The starting design was an antibody Fv that lay across a strand and neighboring loops of its target, the small subunit of molybdopterin converting factor from Acinetobacter.

Target: MSEIRFEFYGRLASLADRPSIDLATTFPIRLQDALTHLAEQLPQIHDNLERCACAVGDQLVHRDLMIHEQMTIALLPPVTGG

Starting design: VH: EVKLEESGGGLVQPGGSMKLSCVASGIDISKEAVSWVRQSPEKGLEWVAEINDKVDDYATHYAASVKGRFTISRDDSKSSVYLQMNNLRPEDTGIYYCTTLDYQFFYFKYWGQGTSLTVSS VL: DIVLTQSPASLAVSLGQRATISCRASESDSSINFPFMNWFQQRPGQPPKLLIYAASNLHSGVPARFSGSGSGTDFSLNIHPMEEDDTAMYFCQQMSFETVTFGGGTKLEIK

The predicted pose of the binder on its target:
């Protein structure tokens, strides 16, 4: 049994009322499917999760990334101009 | 096919006003953050203003050069975004594009063809 | 705010050779350090067209002879081999958490 850690950045942290969450899952899992499960656990941010970028370390990743082991995913909301 | 079509540009004297429109088709604009970007020979490409969708409470942001003079707005029922420009200056001259943001990778994804604004006596 | 400096301002390259355009950011916004450097091509009378996103990712439908690289404050766009259709203006664009900035542009043409 393994977990994916999601870290909430910007306004996502306040909307989720937490800085991060661990999603229990089995591997492999597609990132998009993991995000769907996360949205089910935190329905208050469902729409915000569809509108964010995903990063592993300092690299942006596509939502069709296949996850084979525990990792941390940063969730970055869109912010422009200030 | 996604299309963004700008209109409303033209010739205007300094101190005047102009309102630009951007009409979207082939995309649900109500789910998009939309920006105006202008282009001139002297300043190149310059981001002007942004309006977010309902998920971000329709938040607006402006470049310092236009803050207080320009107002961005949207009417999602008409698939439209507007830029009201007041107290226009010669430096506002340029081609004005509307464009949408890709949320996954933060780049401007769809662009219109632009509408030309000339501020001159 | 961040300033993007492109160099050179103008570049002429022979067919089949390599064109290299650089973009330097003055510094990152201190509140968020997720710089998304993008590259656009613009032909006369047309809007900008995305080539590269997030420094090195090729946008769908863009030929593989375009590539991007760099990190931190120094980024580059490479075109190899140079083809006639590549005559255009090229702009870098940084979208950070709080800012949107374009480079001044580079005019690329066939030598």
């Amino acid at each position: 049994m393994s977990e994916i850690r999601f870290e909430f950045y910007g306004r996502l942290a306040s909307l989720a009322d937490r800085p991060s969450i661990d999603l229990a899952t089995t591997f492999p899992i597609r990132l998009q499917d993991a995000l769907t499960h996360l949205a089910e656990q935190l329905p208050q941010i469902h729409d915000n999760l569809e509108r964010c970028a995903c990063a592993v370390g300092d690299q942006l990743v596509h939502r069709d990334l296949m996850i084979h082991e525990q990792m941390t995913i940063a969730l970055l909301p869109p912010v422009t101009g200030g | 096919e996604v299309k963004l079509e700008e209109s409303g540009g033209g010739l205007v004297q300094p101190g005047g006003s102009m309102k630009l429109s951007c009409v979207a088709s082939g995309i649900d604009i109500s789910k998009e953050a939309v920006s105006w970007v202008r282009q001139s020979p002297e300043k190149g490409l310059e981001w002007v203003a942004e309006i977010n969708d309902k998920v971000d409470d329709y938040a607006t942001h402006y470049a310092a050069s236009v803050k207080g003079r320009f107002t961005i707005s949207r009417d999602d029922s008409k698939s439209s975004v507007y830029l009201q420009m007041n107290n226009l200056r010669p430096e506002d001259t340029g081609i004005y594009y509307c464009t949408t943001l890709d949320y996954q990778f933060f780049y401007f994804k769809y662009w219109g063809q632009g509408t030309s604004l000339t501020v001159s006596s | 705010d961040i300033v993007l400096t492109q160099s050179p301002a103008s570049l002429a390259v022979s067919l089949g050779q390599r064109a290299t355009i650089s973009c330097r950011a003055s510094e990152s916004d201190s509140s968020i350090n997720f710089p998304f450097m993008n590259w656009f091509q613009q032909r006369p009378g047309q809007p900008p067209k995305l080539l590269i996103y997030a420094a090195s990712n090729l946008h769908s439908g863009v030929p593989a002879r375009f590539s991007g690289s760099g990190s931190g404050t120094d980024f580059s766009l490479n075109i190899h081999p140079m083809e006639e259709d590549d005559t255009a203006m090229y702009f870098c664009q940084q979208m950070s958490f709080e800012t949107v900035t374009f480079g001044g542009g580079t005019k690329l043409e066939i030598k």

All structures were computed, and each replacement was judged from the modelled interface, without any measurement. Binder residues carry H: or L: for the heavy or light chain and are numbered sequentially along each; target residues have no prefix.

In CDR-H2, H:Asp53, H:Asp56 and H:Asp57 formed salt bridges with a basic patch made by Arg11 and Arg51. In CDR-H3, H:Tyr103 lay against Arg51 and Pro78, H:Phe105 against Leu60 to His62, and H:Phe106 against Ala53 and Leu76 to Pro78. Light-chain phenylalanines covered Leu60, Leu76, Pro77 and Val79, while the end of the target's C-terminal tail, Thr80 to Gly82, ran between the heavy chain and CDR-L3. Each design was compared with the parent sequence, meaning the best one found up to that point.

## Design 1

H:Y103W left the predicted stability of the complex essentially unchanged. The tyrosine had hydrogen-bonded to Arg51, touched Pro78 and made a backbone hydrogen bond with Ala53. Tryptophan retained only the packing against Arg51, whose flat guanidinium group suits an aromatic neighbor. A new backbone hydrogen bond between H:Lys31 and Arg51 may have offset the losses. The starting design remained the parent sequence.

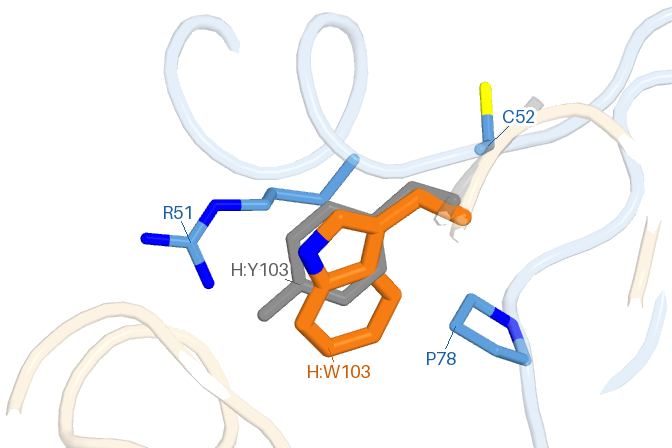
H:Y103W is shown near Arg51, Cys52 and Pro78, with the old side chain gray, the new one orange and target residues blue. Only one of the repeated predictions is pictured each time, with dashes for its possible hydrogen bonds; only those that persist from model to model count as bonds in the text.

## Design 2

For L:E98S, in CDR-L3, the binding prediction was no appreciable change. The backbone hydrogen bond with Gly82 disappeared, and serine only grazed the tail, but H:Glu50 gained a hydrogen bond to the Gly81 backbone. The flexible tail apparently could exchange one anchor for another. Serine was not retained.

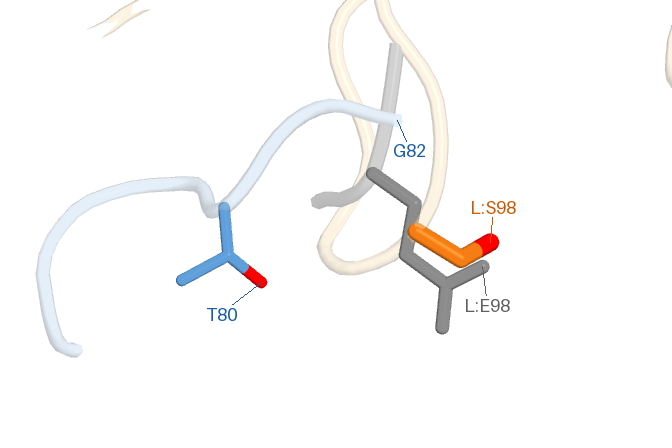
L:E98S is shown with Thr80 and Gly82.

## Design 3

Following L:E98D, the modelled complex was about equally stable. The shorter acid preserved the bond with Gly82, as was reasonable for an interaction between backbones. Elsewhere, H:Trp47 reached Gly82 and H:Asp57 lost its salt bridge with Arg11. Side-chain length seemed to matter little at this position, and glutamate stayed.

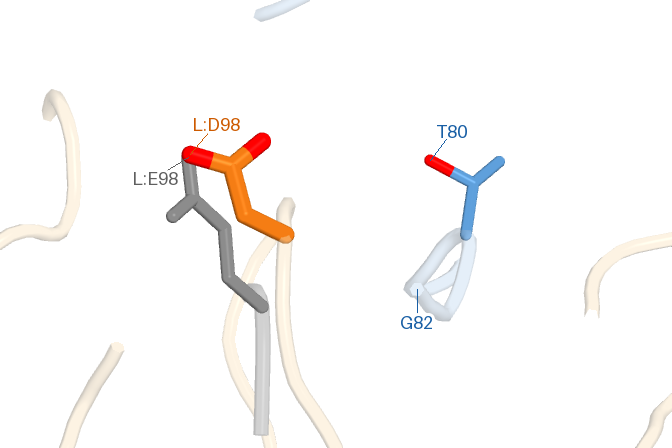
L:E98D is shown beside Thr80 and Gly82.

## Design 4

When H:V55L, H:F106L and L:M95R were introduced together, predicted binding stayed about the same. H:Leu55 kept valine's contacts with Asp47 and Arg51 but missed Asn48. H:Leu106 reached only Ala53, giving up the ring's contacts with Leu76 to Pro78. In CDR-L3, L:Arg95 met Val79, whereas methionine had had no consistent partner. Gains and losses may have cancelled, and none of the replacements was kept.

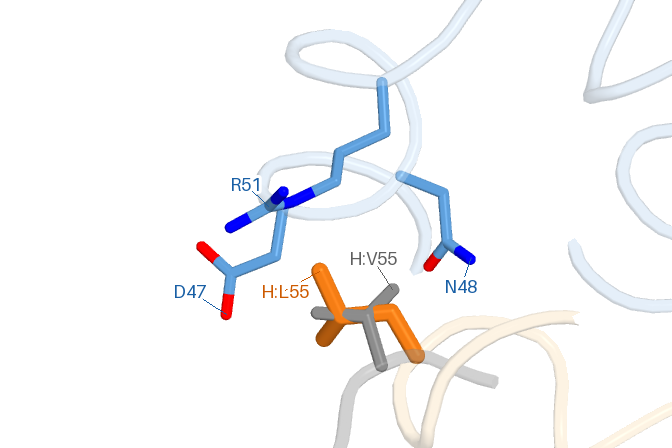
H:V55L is shown with Asp47, Asn48 and Arg51.

## Design 5

L:N57F was predicted to favor binding. The asparagine in CDR-L2 had made no lasting contact with the target, whereas phenylalanine rested against Leu60 and His62. A large nonpolar ring can cover both a leucine and the face of a histidine, and this added burial probably outweighed the loss of the backbone bond between H:Tyr103 and Ala53. This design became the parent sequence.

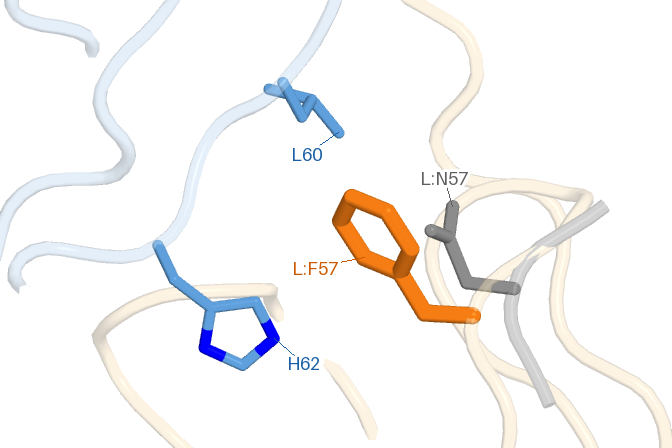
L:N57F is shown with Leu60 and His62.

## Design 6

Together, H:D56E, L:S31Y and L:T99G stabilized the modelled complex. H:Glu56 preserved the salt bridge with Arg11 and, being longer by a methylene, also touched Pro78. In CDR-L1, L:Tyr31 reached Tyr9, where serine had had no regular contact. L:Gly99, like the threonine before it, only brushed the tail. The longer side chains offered a plausible explanation, but the individual contributions could not be separated. All three entered the parent sequence.

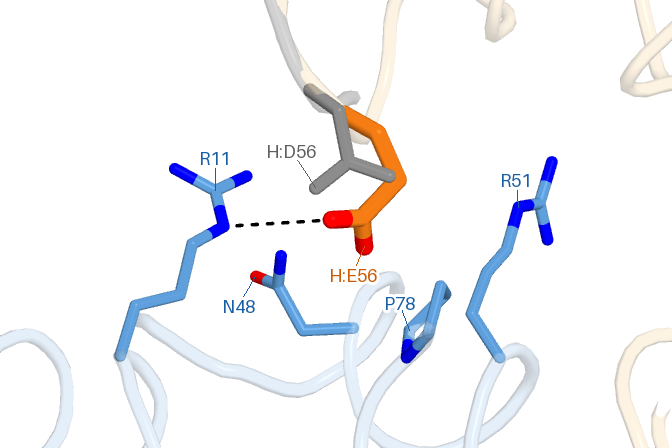
H:D56E is shown among Arg11, Asn48, Arg51 and Pro78.

## Design 7

For H:I29L, H:F106I and L:I32K together, the binding prediction was a large loss. Neither residue at H:29 engaged the target. H:Ile106 held Ala53 but lost Leu76 to Pro78. L:Ile32 had been lying against Tyr9 and Leu76; lysine kept Tyr9 and formed a salt bridge with Glu7, but left Leu76. An exposed ion pair may have been poor compensation for nonpolar packing, although no single replacement could be blamed. The design was set aside.

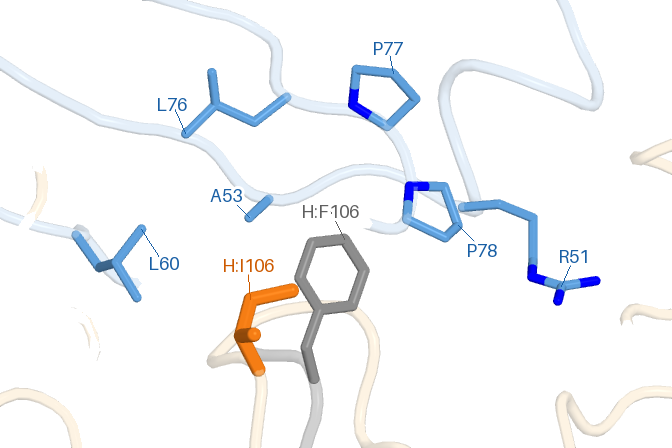
H:F106I is shown with Arg51, Ala53, Leu60 and Leu76 to Pro78.

## Design 8

Following H:F106Y, L:S96D and L:G99I, the complex was predicted to be less stable. H:Tyr106 stayed against Ala53 and Pro78 and added hydrogen bonds to the backbones of Arg51 and Leu76. Both CDR-L3 positions lost their faint contact with the tail, H:Glu50 released Thr80, and L:Tyr31 left Tyr9. Added charge and bulk in CDR-L3 may have disturbed the tail's seating. The parent sequence was retained.

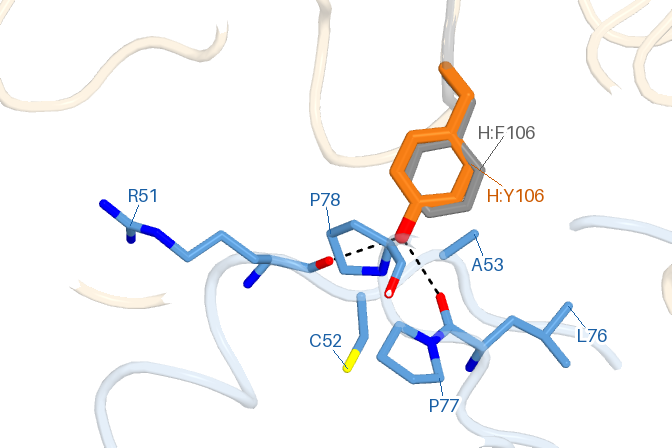
H:F106Y is shown with Arg51 to Ala53 and Leu76 to Pro78.

## Design 9

When L:I32Y was introduced, predicted binding improved. Tyrosine preserved isoleucine's contacts with Tyr9 and Leu76, extended to Pro77 and Val79, and hydrogen-bonded to the Pro77 backbone. A broad ring with a polar tip appeared well suited to this nonpolar surface with its available carbonyl. Nearby, L:Tyr31 gained Val79 and H:His61 bonded to the Gly81 backbone, while H:Glu50 lost Thr80 and H:Phe106 lost Leu76. This design became the parent sequence.

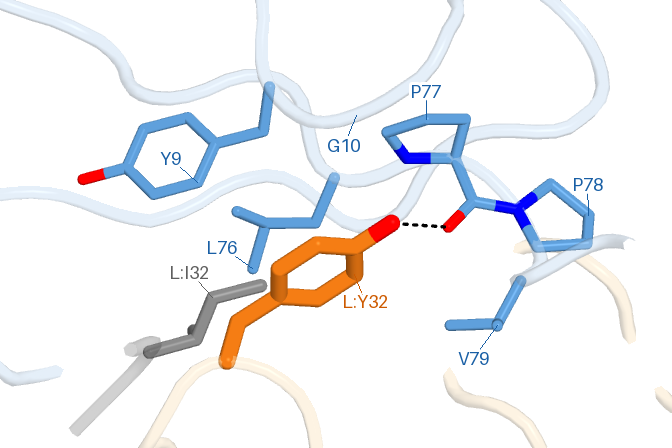
L:I32Y is shown with Tyr9, Gly10 and Leu76 to Val79.

## Design 10

H:F106S was unfavorable for predicted binding. Phenylalanine had spanned Ala53 and Pro78; serine left both, instead touching Val79 and hydrogen-bonding to its backbone. H:Val55 and H:Glu56 also lost contacts. The new polar bond apparently did not make up for removing a ring from the middle of the interface, and phenylalanine stayed.

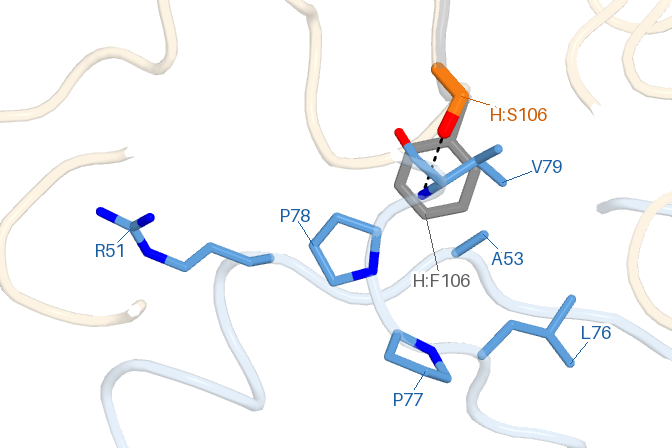
H:F106S is shown with Arg51, Ala53 and Leu76 to Val79.

## Design 11

The combination of H:V55L, L:A55V and L:M95H destabilized the modelled complex. H:Leu55 lost valine's contact with Asn48 and its backbone hydrogen bond to Arg11. L:Val55, like alanine, did not engage the target, and L:His95 only skimmed Val79. The salt bridge from H:Asp57 to Arg11 and the bond from L:Tyr32 to Pro77 also disappeared. These scattered losses may have explained the decline, but could not be traced to one replacement. None was kept.

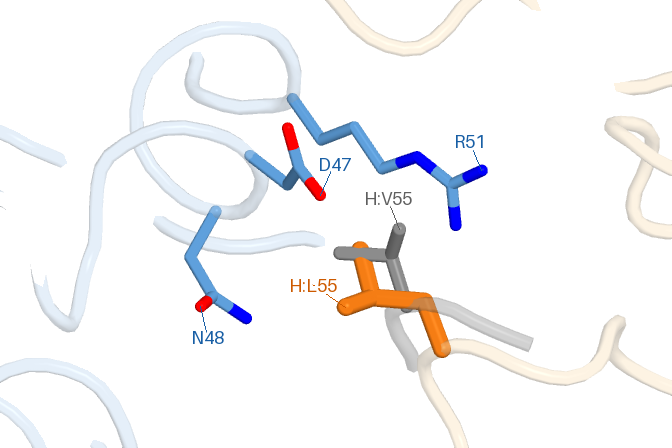
H:V55L is shown beside Asp47, Asn48 and Arg51.

## Design 12

For H:F106L alone, the binding prediction was a large loss. Leucine gave up Ala53 and Pro78 without finding another partner, and L:Phe34 and L:Ala54 lost Leu60. Hydrophobicity by itself thus seemed insufficient, perhaps because a branched side chain lacks the reach and flat face of a ring. The same replacement had been tolerated in design 4, with other replacements and an earlier parent sequence, so its cost appeared to depend on context. It was not adopted.

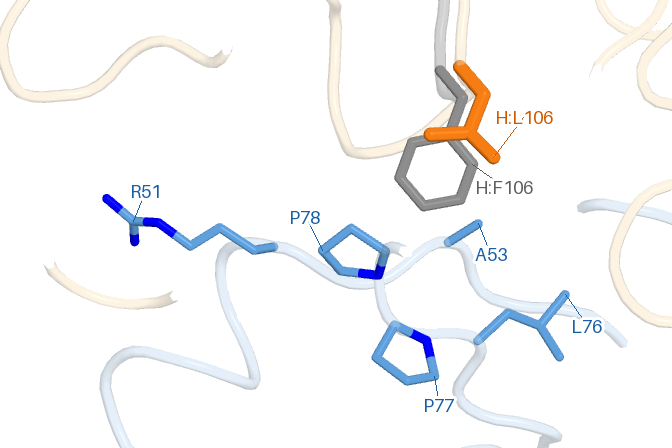
H:F106L is shown with Arg51, Ala53 and Leu76 to Pro78.

## Design 13

Following H:Y103E, H:F106L and L:F97L, the modelled complex was far less stable. H:Glu103 kept tyrosine's contacts with Arg51 and Pro78 and added a salt bridge with Arg51. H:Leu106 again had no consistent partner, and L:Leu97 left Val79 to lie only loosely near Gly81. H:F106L alone had produced a similarly large decline, so little could be concluded about the other two, except that they did not rescue it. The parent sequence stood.

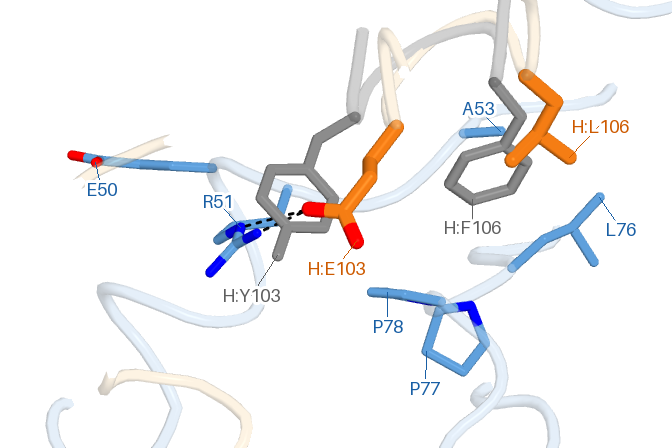
H:Y103E and H:F106L are shown with Glu50, Arg51, Ala53 and Leu76 to Pro78.

## Design 14

When H:V55L, H:F106S and L:M95H were introduced, predicted binding weakened. This time H:Leu55 preserved all of valine's contacts, and L:His95 gained Val79. H:Ser106, however, left Ala53 and Pro78 and only grazed Val79, while H:His61 released Gly81. Since H:F106S had been unfavorable alone, the missing ring was a likely cause. The design was not carried forward.

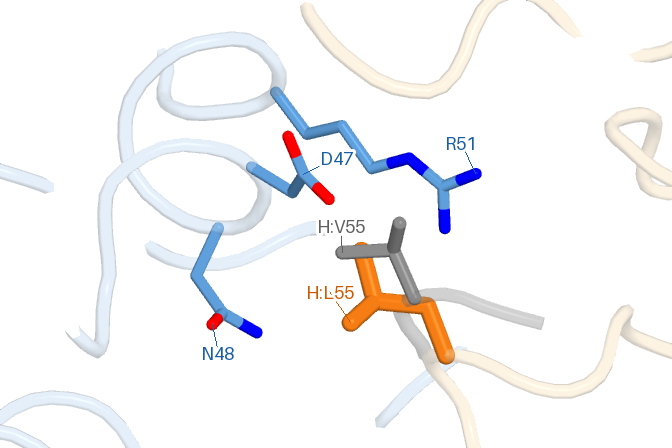
H:V55L is shown next to Asp47, Asn48 and Arg51.

## Design 15

H:F106Y alone had little effect on predicted binding. Tyrosine maintained the contacts with Ala53 and Pro78 and added hydrogen bonds to the backbones of Arg51, Leu76 and Pro77. Burying a hydroxyl costs its interactions with water, which these bonds may merely have repaid. The result also suggested that the CDR-L3 replacements had caused the decline in design 8, although the parent sequence differed. Phenylalanine was retained.

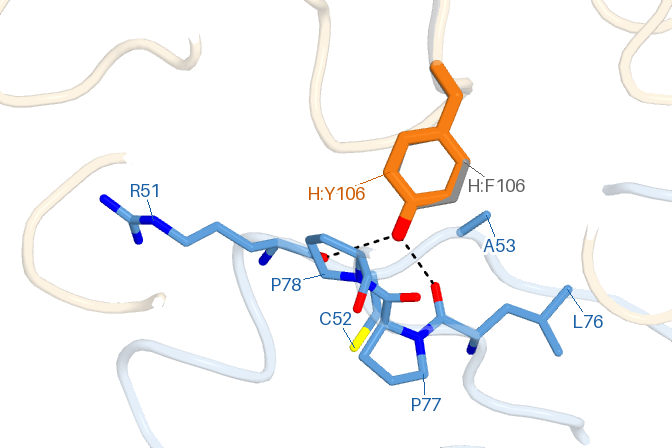
H:F106Y is shown beside Arg51 to Ala53 and Leu76 to Pro78.

## Design 16

Together, H:Y103L, L:Y32F and L:F36H destabilized the predicted complex. H:Leu103 still touched Arg51 and Pro78. L:Phe32 kept Tyr9, Leu76 and Pro77 but lost Val79 and, lacking a hydroxyl, the hydrogen bond to Pro77. The smaller, more polar L:His36 retained Leu60 but lost Ala53 and Leu76. Thinner coverage by CDR-L1 was a plausible cause, though no replacement was isolated. The parent sequence was unchanged.

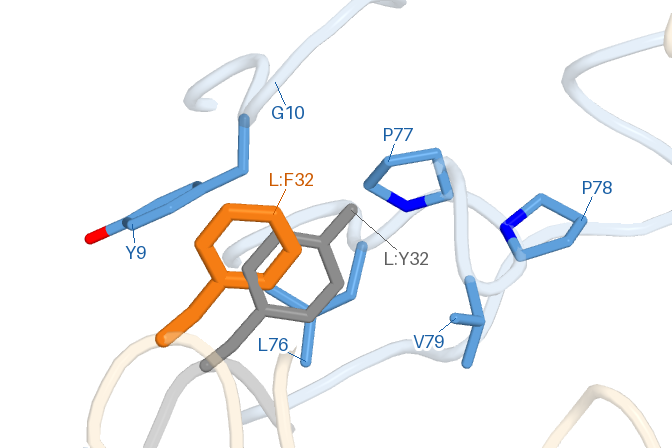
L:Y32F is shown with Tyr9, Gly10 and Leu76 to Val79.

## Design 17

For H:Q104E, in CDR-H3, the binding prediction was no appreciable change. Glutamine had rested against Arg63; glutamate also touched His62 and hydrogen-bonded to the Arg63 backbone. It formed no salt bridge with the arginine, which may explain why the added charge brought no clear benefit. Glutamine stayed.

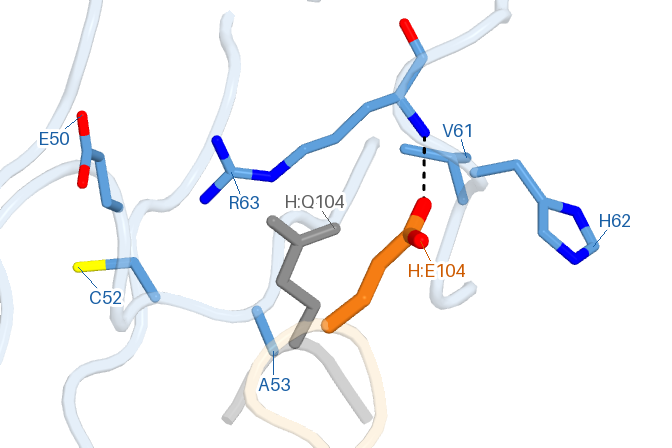
H:Q104E is shown with Glu50, Cys52, Ala53 and Val61 to Arg63.

## Design 18

Following H:D53E, the modelled complex was less stable. Glutamate preserved the salt bridge with Arg51 and added packing against it, so its own contacts did not explain the decline. However, H:Val55 lost Asn48 and H:Glu56 lost Pro78, suggesting that the longer side chain had shifted CDR-H2. Aspartate was retained.

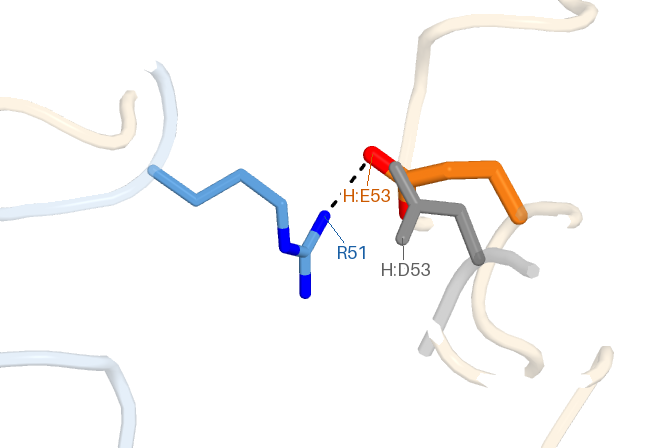
H:D53E is shown with Arg51.

## The resulting design

Design 9 was the best overall. It carried H:D56E, L:S31Y, L:I32Y, L:N57F and L:T99G, had a confidently modelled interface, and was predicted to bind far better than the starting design.

Final sequence: VH: EVKLEESGGGLVQPGGSMKLSCVASGIDISKEAVSWVRQSPEKGLEWVAEINDKVEDYATHYAASVKGRFTISRDDSKSSVYLQMNNLRPEDTGIYYCTTLDYQFFYFKYWGQGTSLTVSS VL: DIVLTQSPASLAVSLGQRATISCRASESDSYYNFPFMNWFQQRPGQPPKLLIYAASFLHSGVPARFSGSGSGTDFSLNIHPMEEDDTAMYFCQQMSFEGVTFGGGTKLEIK

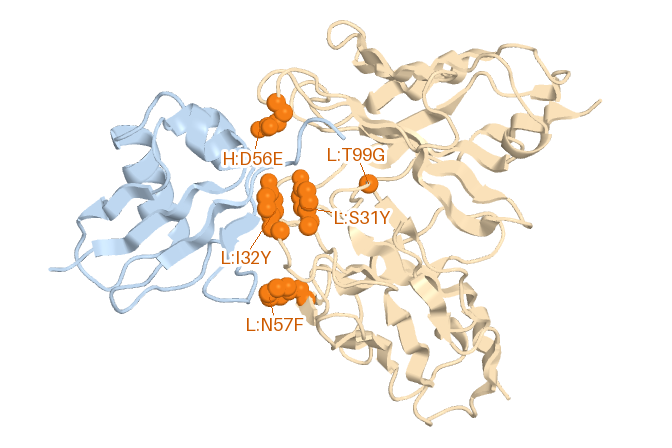
The whole final complex is shown with the target pale blue, the binder pale orange and the side chains that differ from the start as orange spheres.

The predictions favored broad aromatic coverage of the target's nonpolar surface. The clearest gains came from tyrosine at L:32, spanning Tyr9, Leu76, Pro77 and Val79 with a hydrogen bond to the Pro77 backbone, and from phenylalanine at L:57, over Leu60 and His62. Between them, L:Phe34 and L:Phe36 covered Leu60 and Leu76. At H:106, against Ala53 and Pro78, the final interface favored phenylalanine or tyrosine.

At Arg11 and Arg51, the models supported an acidic CDR-H2, with the short aspartate preferred at H:53 and acids at H:56 and H:57. Glutamate at H:56, tyrosine at L:31 and glycine at L:99 were supported only as a group. H:103, H:104 and L:98 each tolerated substitution without a clear gain.

The predictions argued against serine or leucine at H:106 in the final interface, against lengthening H:Asp53 and, less certainly, against adding charge and bulk at L:96 and L:99 beside the tail. Above all, they disfavored giving up an aromatic ring's nonpolar contacts in exchange for a new hydrogen bond or salt bridge.